Mutations in an antibody Fv against a bacterial CRM domain-containing protein

The target, a bacterial CRM domain-containing protein: MSLAGFQRTYLKGLAHPLKPVVFVGKEGVKDSVLAAVEEALLIHELIKVRFLDFKEQRKDLAKALATDSQSELVGMIGHLAILYRAHPEPEHRRIQLPKKKPKKSE

The starting Fv, numbered sequentially along each chain: VH: QVQLVQSGAEVKKPGASVKVSCKASGYTFTNYAINWMRQAPGQGLEWMGWIRPLSGLTKYADKFQGRVTFTLDTSISTAYMELSRLRSDDTAVYYCARLPRILLDEDYWGQGTLVTVSS VL: DVVMTQSPLSLPVTLGQPASISCRSSQSFSASDRELYIHWYLQKPGQSPQLLIYKASKRFSGVPDRFSGSGSGTDFTLKISRVEAEDVGVYYCMQNLGISVTFGQGTKLEIK

Predicted starting complex, target first:
């Protein structure tokens, strides 16, 4: 599932004040990191993951992490990856994505 | 249509290794984990672990840690399970599968591969 | 690791009568979404397992409506409202946490 550009912009805005909740150390993306990401996405839907290393590789690692957690990589801000995954049950969703224009509702 | 096609039956001696293949078609191979299960004759299903093709990350069930290795050849959309130091109680049908998850309501199993370990 | 405990392990049933199989997980999550990880399979004689119910209560495509699932927390139930001959086989509950997968021991359903 792919996000439209205006949806990515919306999510980046929502993510701006968030603190990272998952950290990837020098050992990389281990199964414990994936587990933490899965749990955080279910609770928060939109999270930041901080890479403590991997300057050259971190975007590719973030893409793989997103695929493996069934989430979208919204973008990178330096050492941070922004991941988004809507709650599977619509009535439990915390974030409403704009459908045509940024966050304006009818 | 999604298919997982496994390699044929194998007969092995104790102490040998076996490598079972699982060829995927009908979907983007790197987007989904491949899980491995086995079932000894008359017994229940037993999860062995998974491999995630995009990252190469693997997880092995504790029982098989140290004896099983999962690998890939992404150029032919194929996953492999290798089990070493075989014993007679490793006689089982081995399955690869894509299992349902919180965002996946899909389920696809290979046809199974009988591995018989006998002197 | 998580243990999934099924009962009964053997279930003889008269044709046309209801059947009920329970599954208990040894692990409790703080999240209210525990059912999202629970699935039920049927393995008919000589066949690969086939998905019946996913996410505790949702029927997989092509599964008759006599099959239903329910439960929350650590306790989950599969029900067959009226057992038919084609329902013979072994039923498994399965928990898929993403990072690990656990099957129950299986419940063998037979027509008596």
């Amino acid at each position: 599932m792919s996000l439209a550009g205006f949806q990515r912009t919306y999510l980046k805005g929502l993510a701006h004040p968030l603190k990272p909740v998952v950290f990837v150390g020098k050992e990389g993306v281990k199964d414990s990191v994936l587990a933490a990401v899965e749990e955080a996405l279910l609770i928060h839907e939109l999270i930041k993951v901080r890479f403590l290393d991997f300057k050259e590789q971190r975007k590719d690692l973030a893409k793989a992490l997103a695929t493996d957690s069934q989430s979208e990589l919204v973008g990178m801000i330096g050492h941070l990856a922004i991941l988004y995954r809507a709650h599977p049950e619509p009535e439990h969703r915390r974030i409403q994505l704009p459908k045509k224009k940024p966050k304006k509702s009818e | 249509q999604v298919q997982l096609v496994q390699s044929g039956a194998e007969v092995k001696k104790p102490g040998a290794s076996v490598k079972v293949s699982c060829k995927a078609s009908g979907y983007t191979f790197t987007n989904y984990a491949i899980n491995w299960m086995r079932q000894a004759p008359g017994q229940g299903l037993e999860w062995m672990g998974w491999i995630r093709p995009l990252s190469g990350l693997t997880k092995y069930a504790d029982k098989f840690q140290g004896r099983v290795t999962f690998t890939l050849d992404t150029s032919i959309s194929t996953a492999y399970m290798e089990l070493s130091r075989l014993r007679s109680d490793d006689t089982a049908v081995y399955y690869c599968a894509r299992l349902p998850r919180i965002l996946l309501d899909e389920d696809y199993w290979g046809q199974g591969t009988l591995v018989t370990v006998s002197s | 690791d998580v243990v999934m405990t099924q009962s009964p392990l053997s279930l003889p049933v008269t044709l046309g009568q209801p059947a009920s199989i329970s599954c208990r997980s040894s692990q409790s999550f703080s999240a209210s979404d525990r059912e999202l990880y629970i699935h039920w399979y049927l393995q008919k004689p000589g066949q690969s397992p086939q998905l019946l119910i996913y996410k505790a209560s949702k029927r997989f495509s092509g599964v008759p409506d006599r099959f239903s699932g329910s439960g929350s927390g650590t306790d989950f139930t599969l029900k067959i409202s009226r057992v038919e001959a084609e329902d013979v086989g072994v039923y498994y509950c399965m928990q898929n946490l993403g990072i690990s997968v656990t099957f129950g021991q299986g419940t063998k359903l037979e027509i008596k």

All structures here were computed, so every effect on binding is a prediction rather than a measurement.

1. The first mutant combined heavy-chain R52L+I102V with light-chain Y37Q. Arg52 had rested against target Leu34 and Asp68, hydrogen-bonding to the latter's backbone; Ile102 had met target Arg85 and Pro88, and Tyr37 had grazed target Leu42. The predicted result was a large loss in binding relative to the starting design, the initial reference. No reliable pose emerged. Leucine cannot supply arginine's side-chain hydrogen bond, though any of the mutations could have contributed.

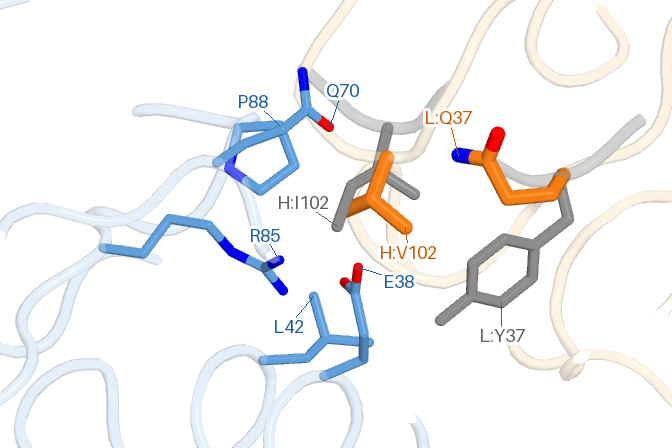
Heavy-chain I102V and light-chain Y37Q overlaid on the reference pose, with old side chains gray, new ones orange, and target residues, including Leu42, Arg85 and Pro88, blue. Dashes in these pictures mark polar contacts in a single prediction; some don't hold up in repeat predictions, and the text doesn't count them.

2. Heavy-chain L54Y+R101N came with light-chain K58N. Leu54 had covered target Ala64 and Thr67, Arg101 had engaged target Glu38, Gln70 and the Asp68 backbone, and Lys58 had paired with target Glu89. Computationally, this mutant bound far less favorably than the reference. Its placement was uncertain, but removing two salt bridges to target glutamates was a plausible cause.

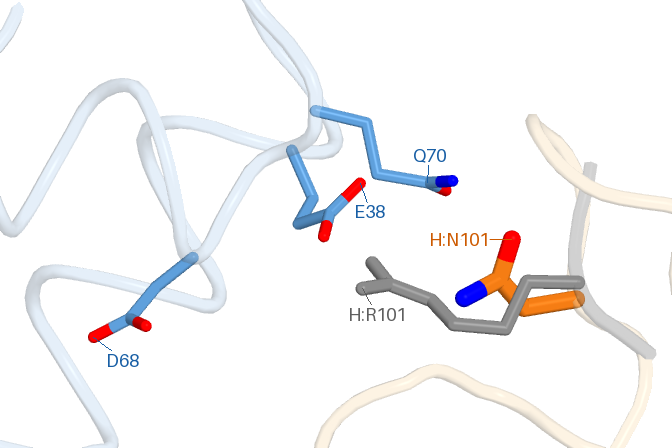
Heavy-chain R101N overlaid on the reference pose near target Glu38, Asp68 and Gln70.

3. Heavy-chain R101S alone replaced the CDR-H3 arginine that bridged to target Glu38, hydrogen-bonded to the Asp68 backbone and lay against Gln70. For predicted binding, the mutation was harmful. The model gave no dependable pose; serine was probably too short to span those partners.

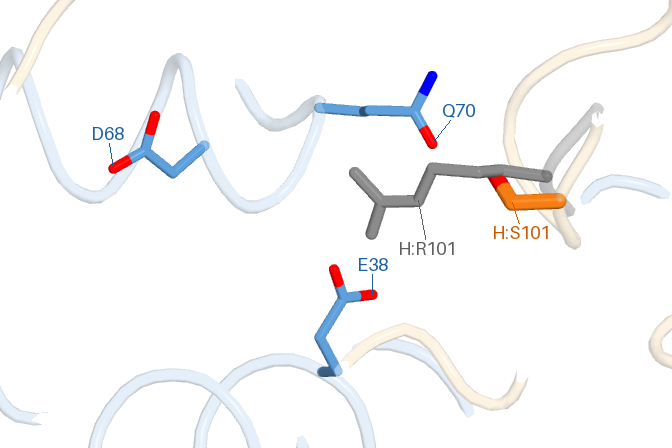
Heavy-chain R101S overlaid on the reference pose near target Glu38, Asp68 and Gln70.

4. Heavy-chain L54T+L103T was joined by light-chain Y37N. Leu54 had sat on target Ala64 and Thr67, and Leu103 on target Gln70, Arg85 and Pro88, while Tyr37 just reached target Leu42. The mutant was predicted to associate less readily than the reference. Its contacts could not be assigned, but smaller, more polar side chains may have buried less surface.

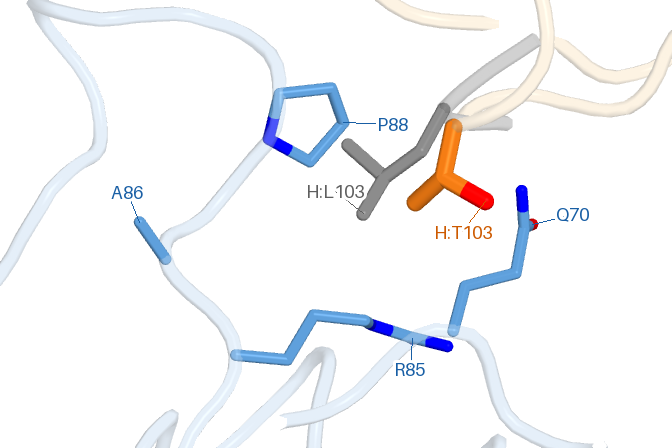
Heavy-chain L103T overlaid on the reference pose near target Gln70, Arg85 and Pro88.

5. Heavy-chain S55I changed the CDR-H2 serine that hydrogen-bonded to target Asp68. The result was a large computed loss in binding against the reference, with no settled pose. Isoleucine has no hydroxyl, and it presumably pushed nonpolar bulk against a carboxylate that needed a donor.

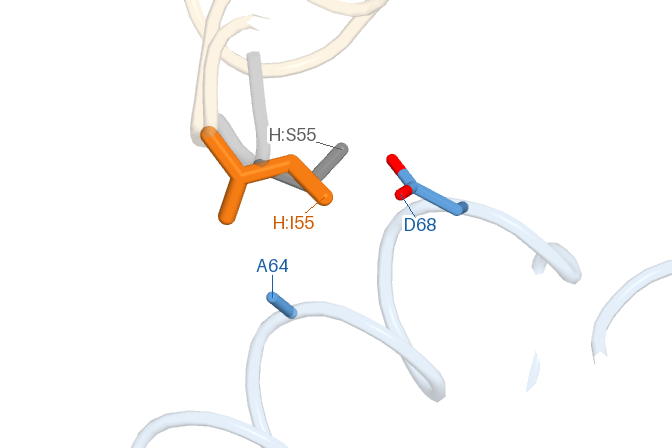
Heavy-chain S55I overlaid on the reference pose near target Ala64 and Asp68.

6. Heavy-chain S55Y+R101K+L104I altered the serine bonded to target Asp68, the arginine spanning target Glu38, Asp68 and Gln70, and a leucine against that same Gln70. In the model, this Fv bound much less favorably than the reference and could not be placed reliably. Lysine kept the charge, so crowding by tyrosine or loss of arginine's hydrogen-bonding geometry may have mattered.

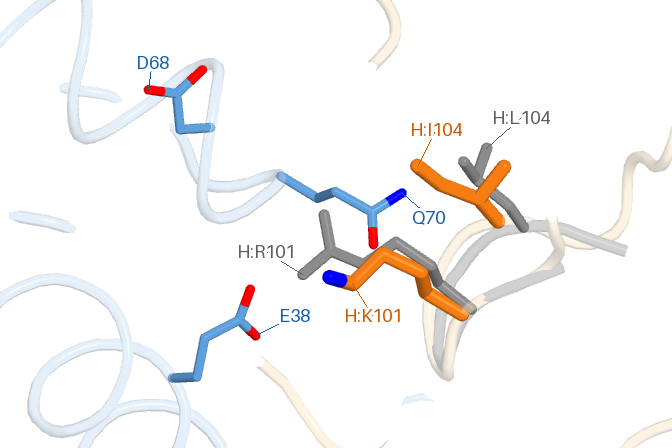
Heavy-chain R101K+L104I overlaid on the reference pose near target Glu38, Asp68 and Gln70.

7. Heavy-chain S55H accompanied light-chain L36M+I99M. Ser55 had bonded to target Asp68, Leu36 had skimmed target Leu42 and His87 through Glu89, and Ile99 had leaned on target Ala35. The combination was harmful to predicted binding, and its pose was uncertain. Histidine, like isoleucine and tyrosine, may have been too large for the serine's site, though the methionines' effects were not separated.

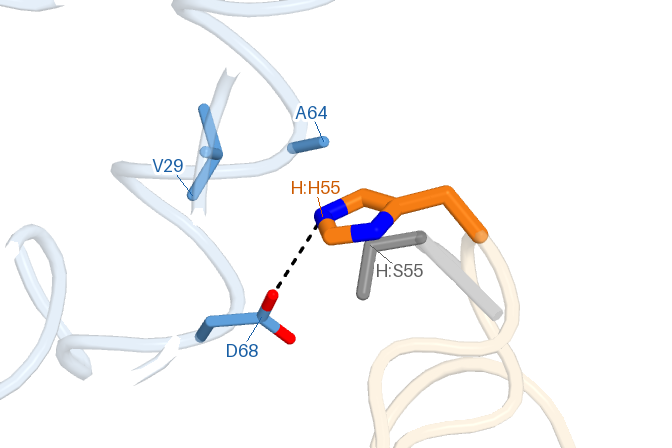
Heavy-chain S55H with target Val29, Ala64 and Asp68.

8. Heavy-chain K59V was paired with light-chain L36F+I99F. Lys59 had formed a salt bridge with target Asp31, Leu36 had lightly touched the target around Pro88, and Ile99 had met target Ala35. The mutant was expected to associate far less readily than the reference. Without a trustworthy pose, the lost charge pair and the added aromatic bulk both remained possible causes.

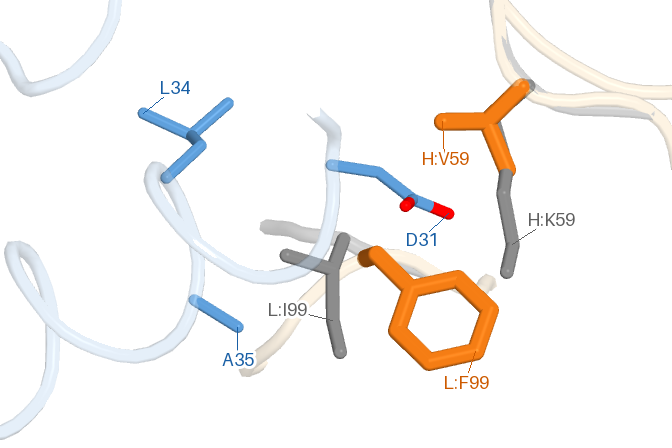
Light-chain I99F and heavy-chain K59V overlaid on the reference pose near target Asp31, Leu34 and Ala35.

9. Light-chain K58Y replaced the CDR-L2 lysine paired with target Glu89. This mutation disfavored modelled binding relative to the reference. No clear pose resulted, but tyrosine lacks the positive charge, suggesting that the salt bridge was useful.

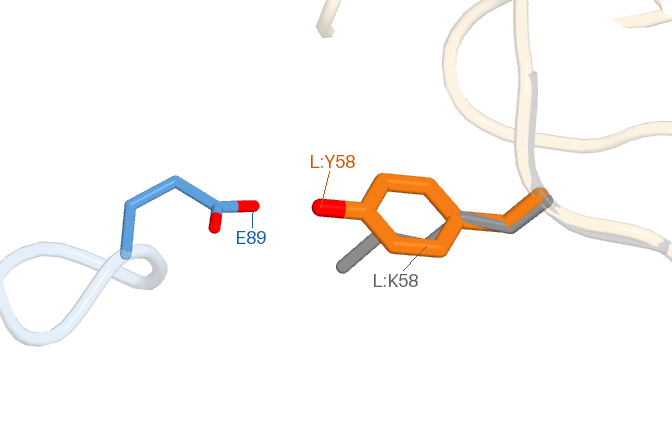
Light-chain K58Y overlaid on the reference pose near target Glu89.

10. Light-chain E35N changed a CDR-L1 glutamate that had no consistent target contact. The predicted result was a large gain in binding, and this mutant became the reference. Asn35 made no lasting contact either, although a backbone hydrogen bond appeared between heavy-chain Leu103 and target Gln70. Local contacts did not explain the gain; removing a negative charge may have eased repulsion from acidic target residues such as Glu89.

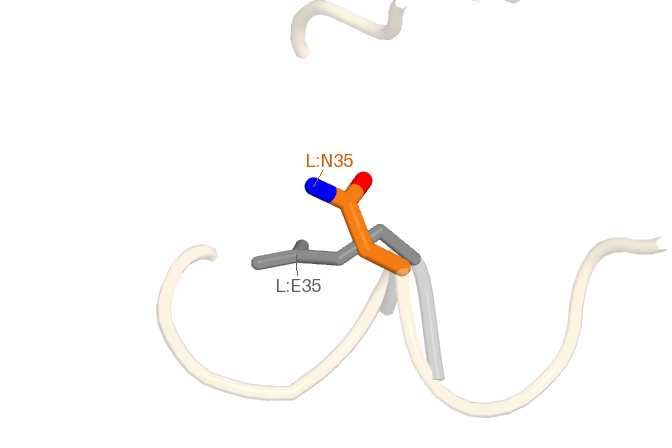
Light-chain E35N, with no target residue close enough to be drawn.

11. With E35N carried forward, heavy-chain R52L+I102Y was combined with light-chain I99P. Arg52 had contacted target Leu34 and Asp68, Ile102 target Arg85 and Pro88, and Ile99 target Ala35. Computationally, the mutant bound far less favorably than the new reference, and its orientation was unresolved. Losing arginine's hydrogen bond was again a candidate cause, as were tyrosine's bulk and distortion of CDR-L3 by proline.

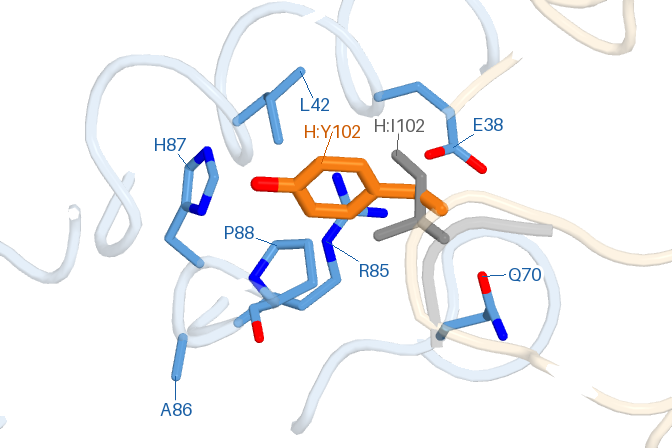
Heavy-chain I102Y overlaid on the reference pose near target Leu42, Arg85 and Pro88.

12. Heavy-chain N31D+R52N+L57Y changed an asparagine grazing target Thr67, the arginine at target Leu34 and Asp68, and a leucine against target Lys30. For predicted binding, the set was very harmful. No pose was convincing. Asn52 probably fell short of the target backbone, and the new aspartate added negative charge facing a rather acidic site.

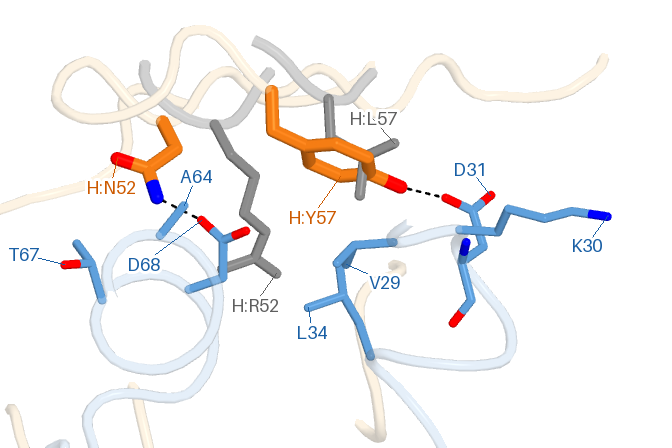
Heavy-chain R52N+L57Y with target Lys30, Leu34 and Asp68.

13. Heavy-chain R52Y+R101H came with light-chain D33L. In this reference, Arg52 still held target Leu34 and Asp68, whereas Arg101 lay against and hydrogen-bonded to target Gln70, and Asp33 touched target Leu42. The mutant was predicted to associate much less readily than the reference. Its contacts were indeterminate, but rigid rings probably substituted poorly for two flexible, charged donors.

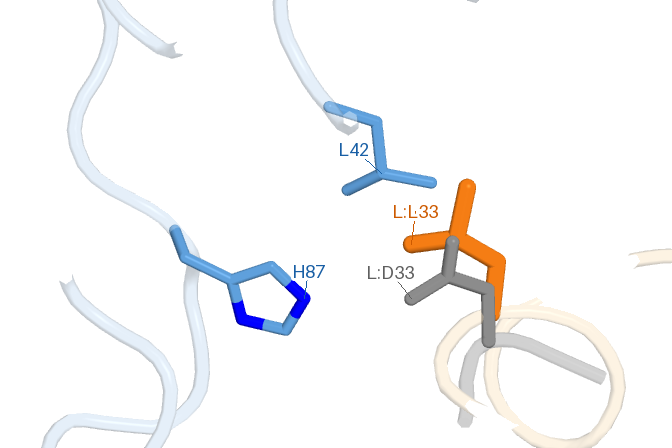
Light-chain D33L overlaid on the reference pose near target Leu42 and His87.

14. Heavy-chain L54F+L57I was combined with light-chain Y37F. Leu54 had covered target Ala64 and Thr67, Leu57 had met target Lys30, and Tyr37 had brushed target Leu42. Together the mutations strongly disfavored computed binding. Phe54 kept the same partners, Ile57 shifted to target Val29 and Asp31, and Phe37 settled against target Leu42; heavy-chain Lys59 also gained packing against target Asp31. These contacts did not explain the loss, a reminder that touching more residues need not mean a better fit.

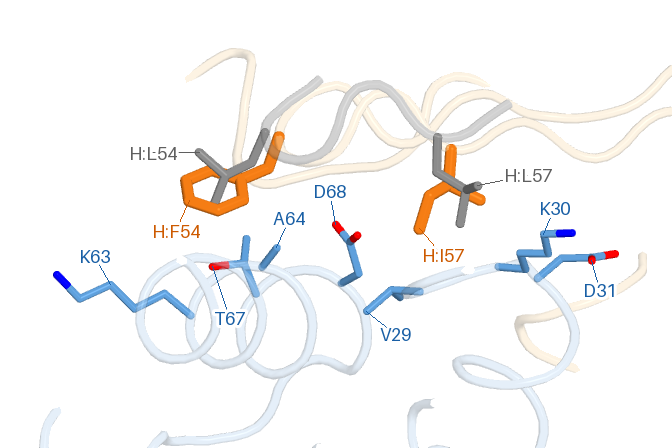
Heavy-chain L54F+L57I with target Val29, Lys30, Asp31, Ala64 and Thr67.

15. Heavy-chain N31L+L103M+L104S replaced Asn31 and Leu104, in marginal contact with target Thr67 and Gln70 respectively, and Leu103, which lay across target Gln70, Arg85 and Pro88. The result was a predicted gain in binding, making this the reference. Met103 kept those partners and the backbone hydrogen bond, while Leu31 and Ser104 stayed peripheral. Light-chain Tyr37 closed onto target Leu42, but heavy-chain Arg52 left target Leu34 and heavy-chain Arg101 lost its hydrogen bond to target Gln70. Flexible methionine may have fitted better, although no mutant isolated it.

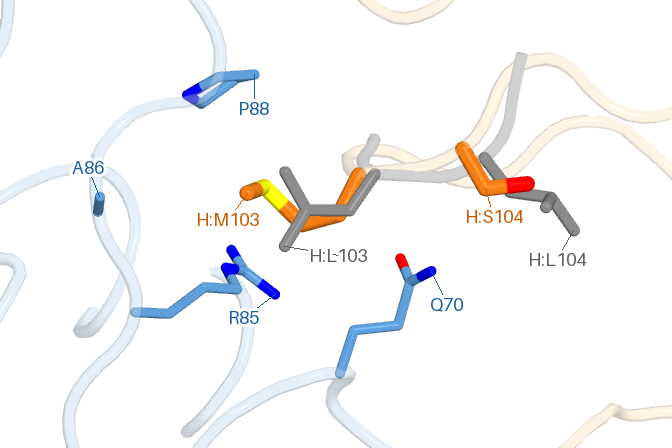
Heavy-chain L103M+L104S with target Gln70, Arg85, Ala86 and Pro88.

The best design, predicted to bind far better than the start, carried light-chain E35N and heavy-chain N31L+L103M+L104S: VH: QVQLVQSGAEVKKPGASVKVSCKASGYTFTLYAINWMRQAPGQGLEWMGWIRPLSGLTKYADKFQGRVTFTLDTSISTAYMELSRLRSDDTAVYYCARLPRIMSDEDYWGQGTLVTVSS VL: DVVMTQSPLSLPVTLGQPASISCRSSQSFSASDRNLYIHWYLQKPGQSPQLLIYKASKRFSGVPDRFSGSGSGTDFTLKISRVEAEDVGVYYCMQNLGISVTFGQGTKLEIK

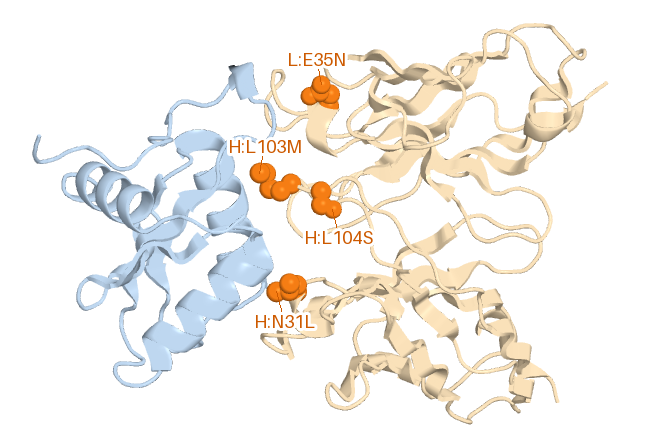
The final complex, with the target pale blue, the Fv pale orange, and side chains differing from the start as orange spheres.

The predictions favored hydrogen-bond donors around target Asp68: a small serine at heavy-chain 55 and long arginines at heavy-chain 52 and 101. They also favored lysines at light-chain 58 and heavy-chain 59, opposite target Glu89 and Asp31. Single mutations supported Ser55, Arg101 and Lys58, whereas Arg52 and Lys59 changed only in combinations. Arg101's salt bridge to target Glu38 was absent from the final model, so its reach to target Asp68 and Gln70 may have mattered more.

Packing came largely from aliphatic side chains: heavy-chain Leu54 on target Ala64 and Thr67, heavy-chain Leu57 and light-chain Ile99 around target Asp31, and heavy-chain Ile102 and Met103 with light-chain Leu36 around target Pro88. Neutral asparagine was preferred to glutamate at light-chain 35, even without direct contact. On these predictions, the changes to avoid were enlarging heavy-chain Ser55, removing the interface's positive charges and, less certainly, exchanging its aliphatic packing residues for aromatic ones.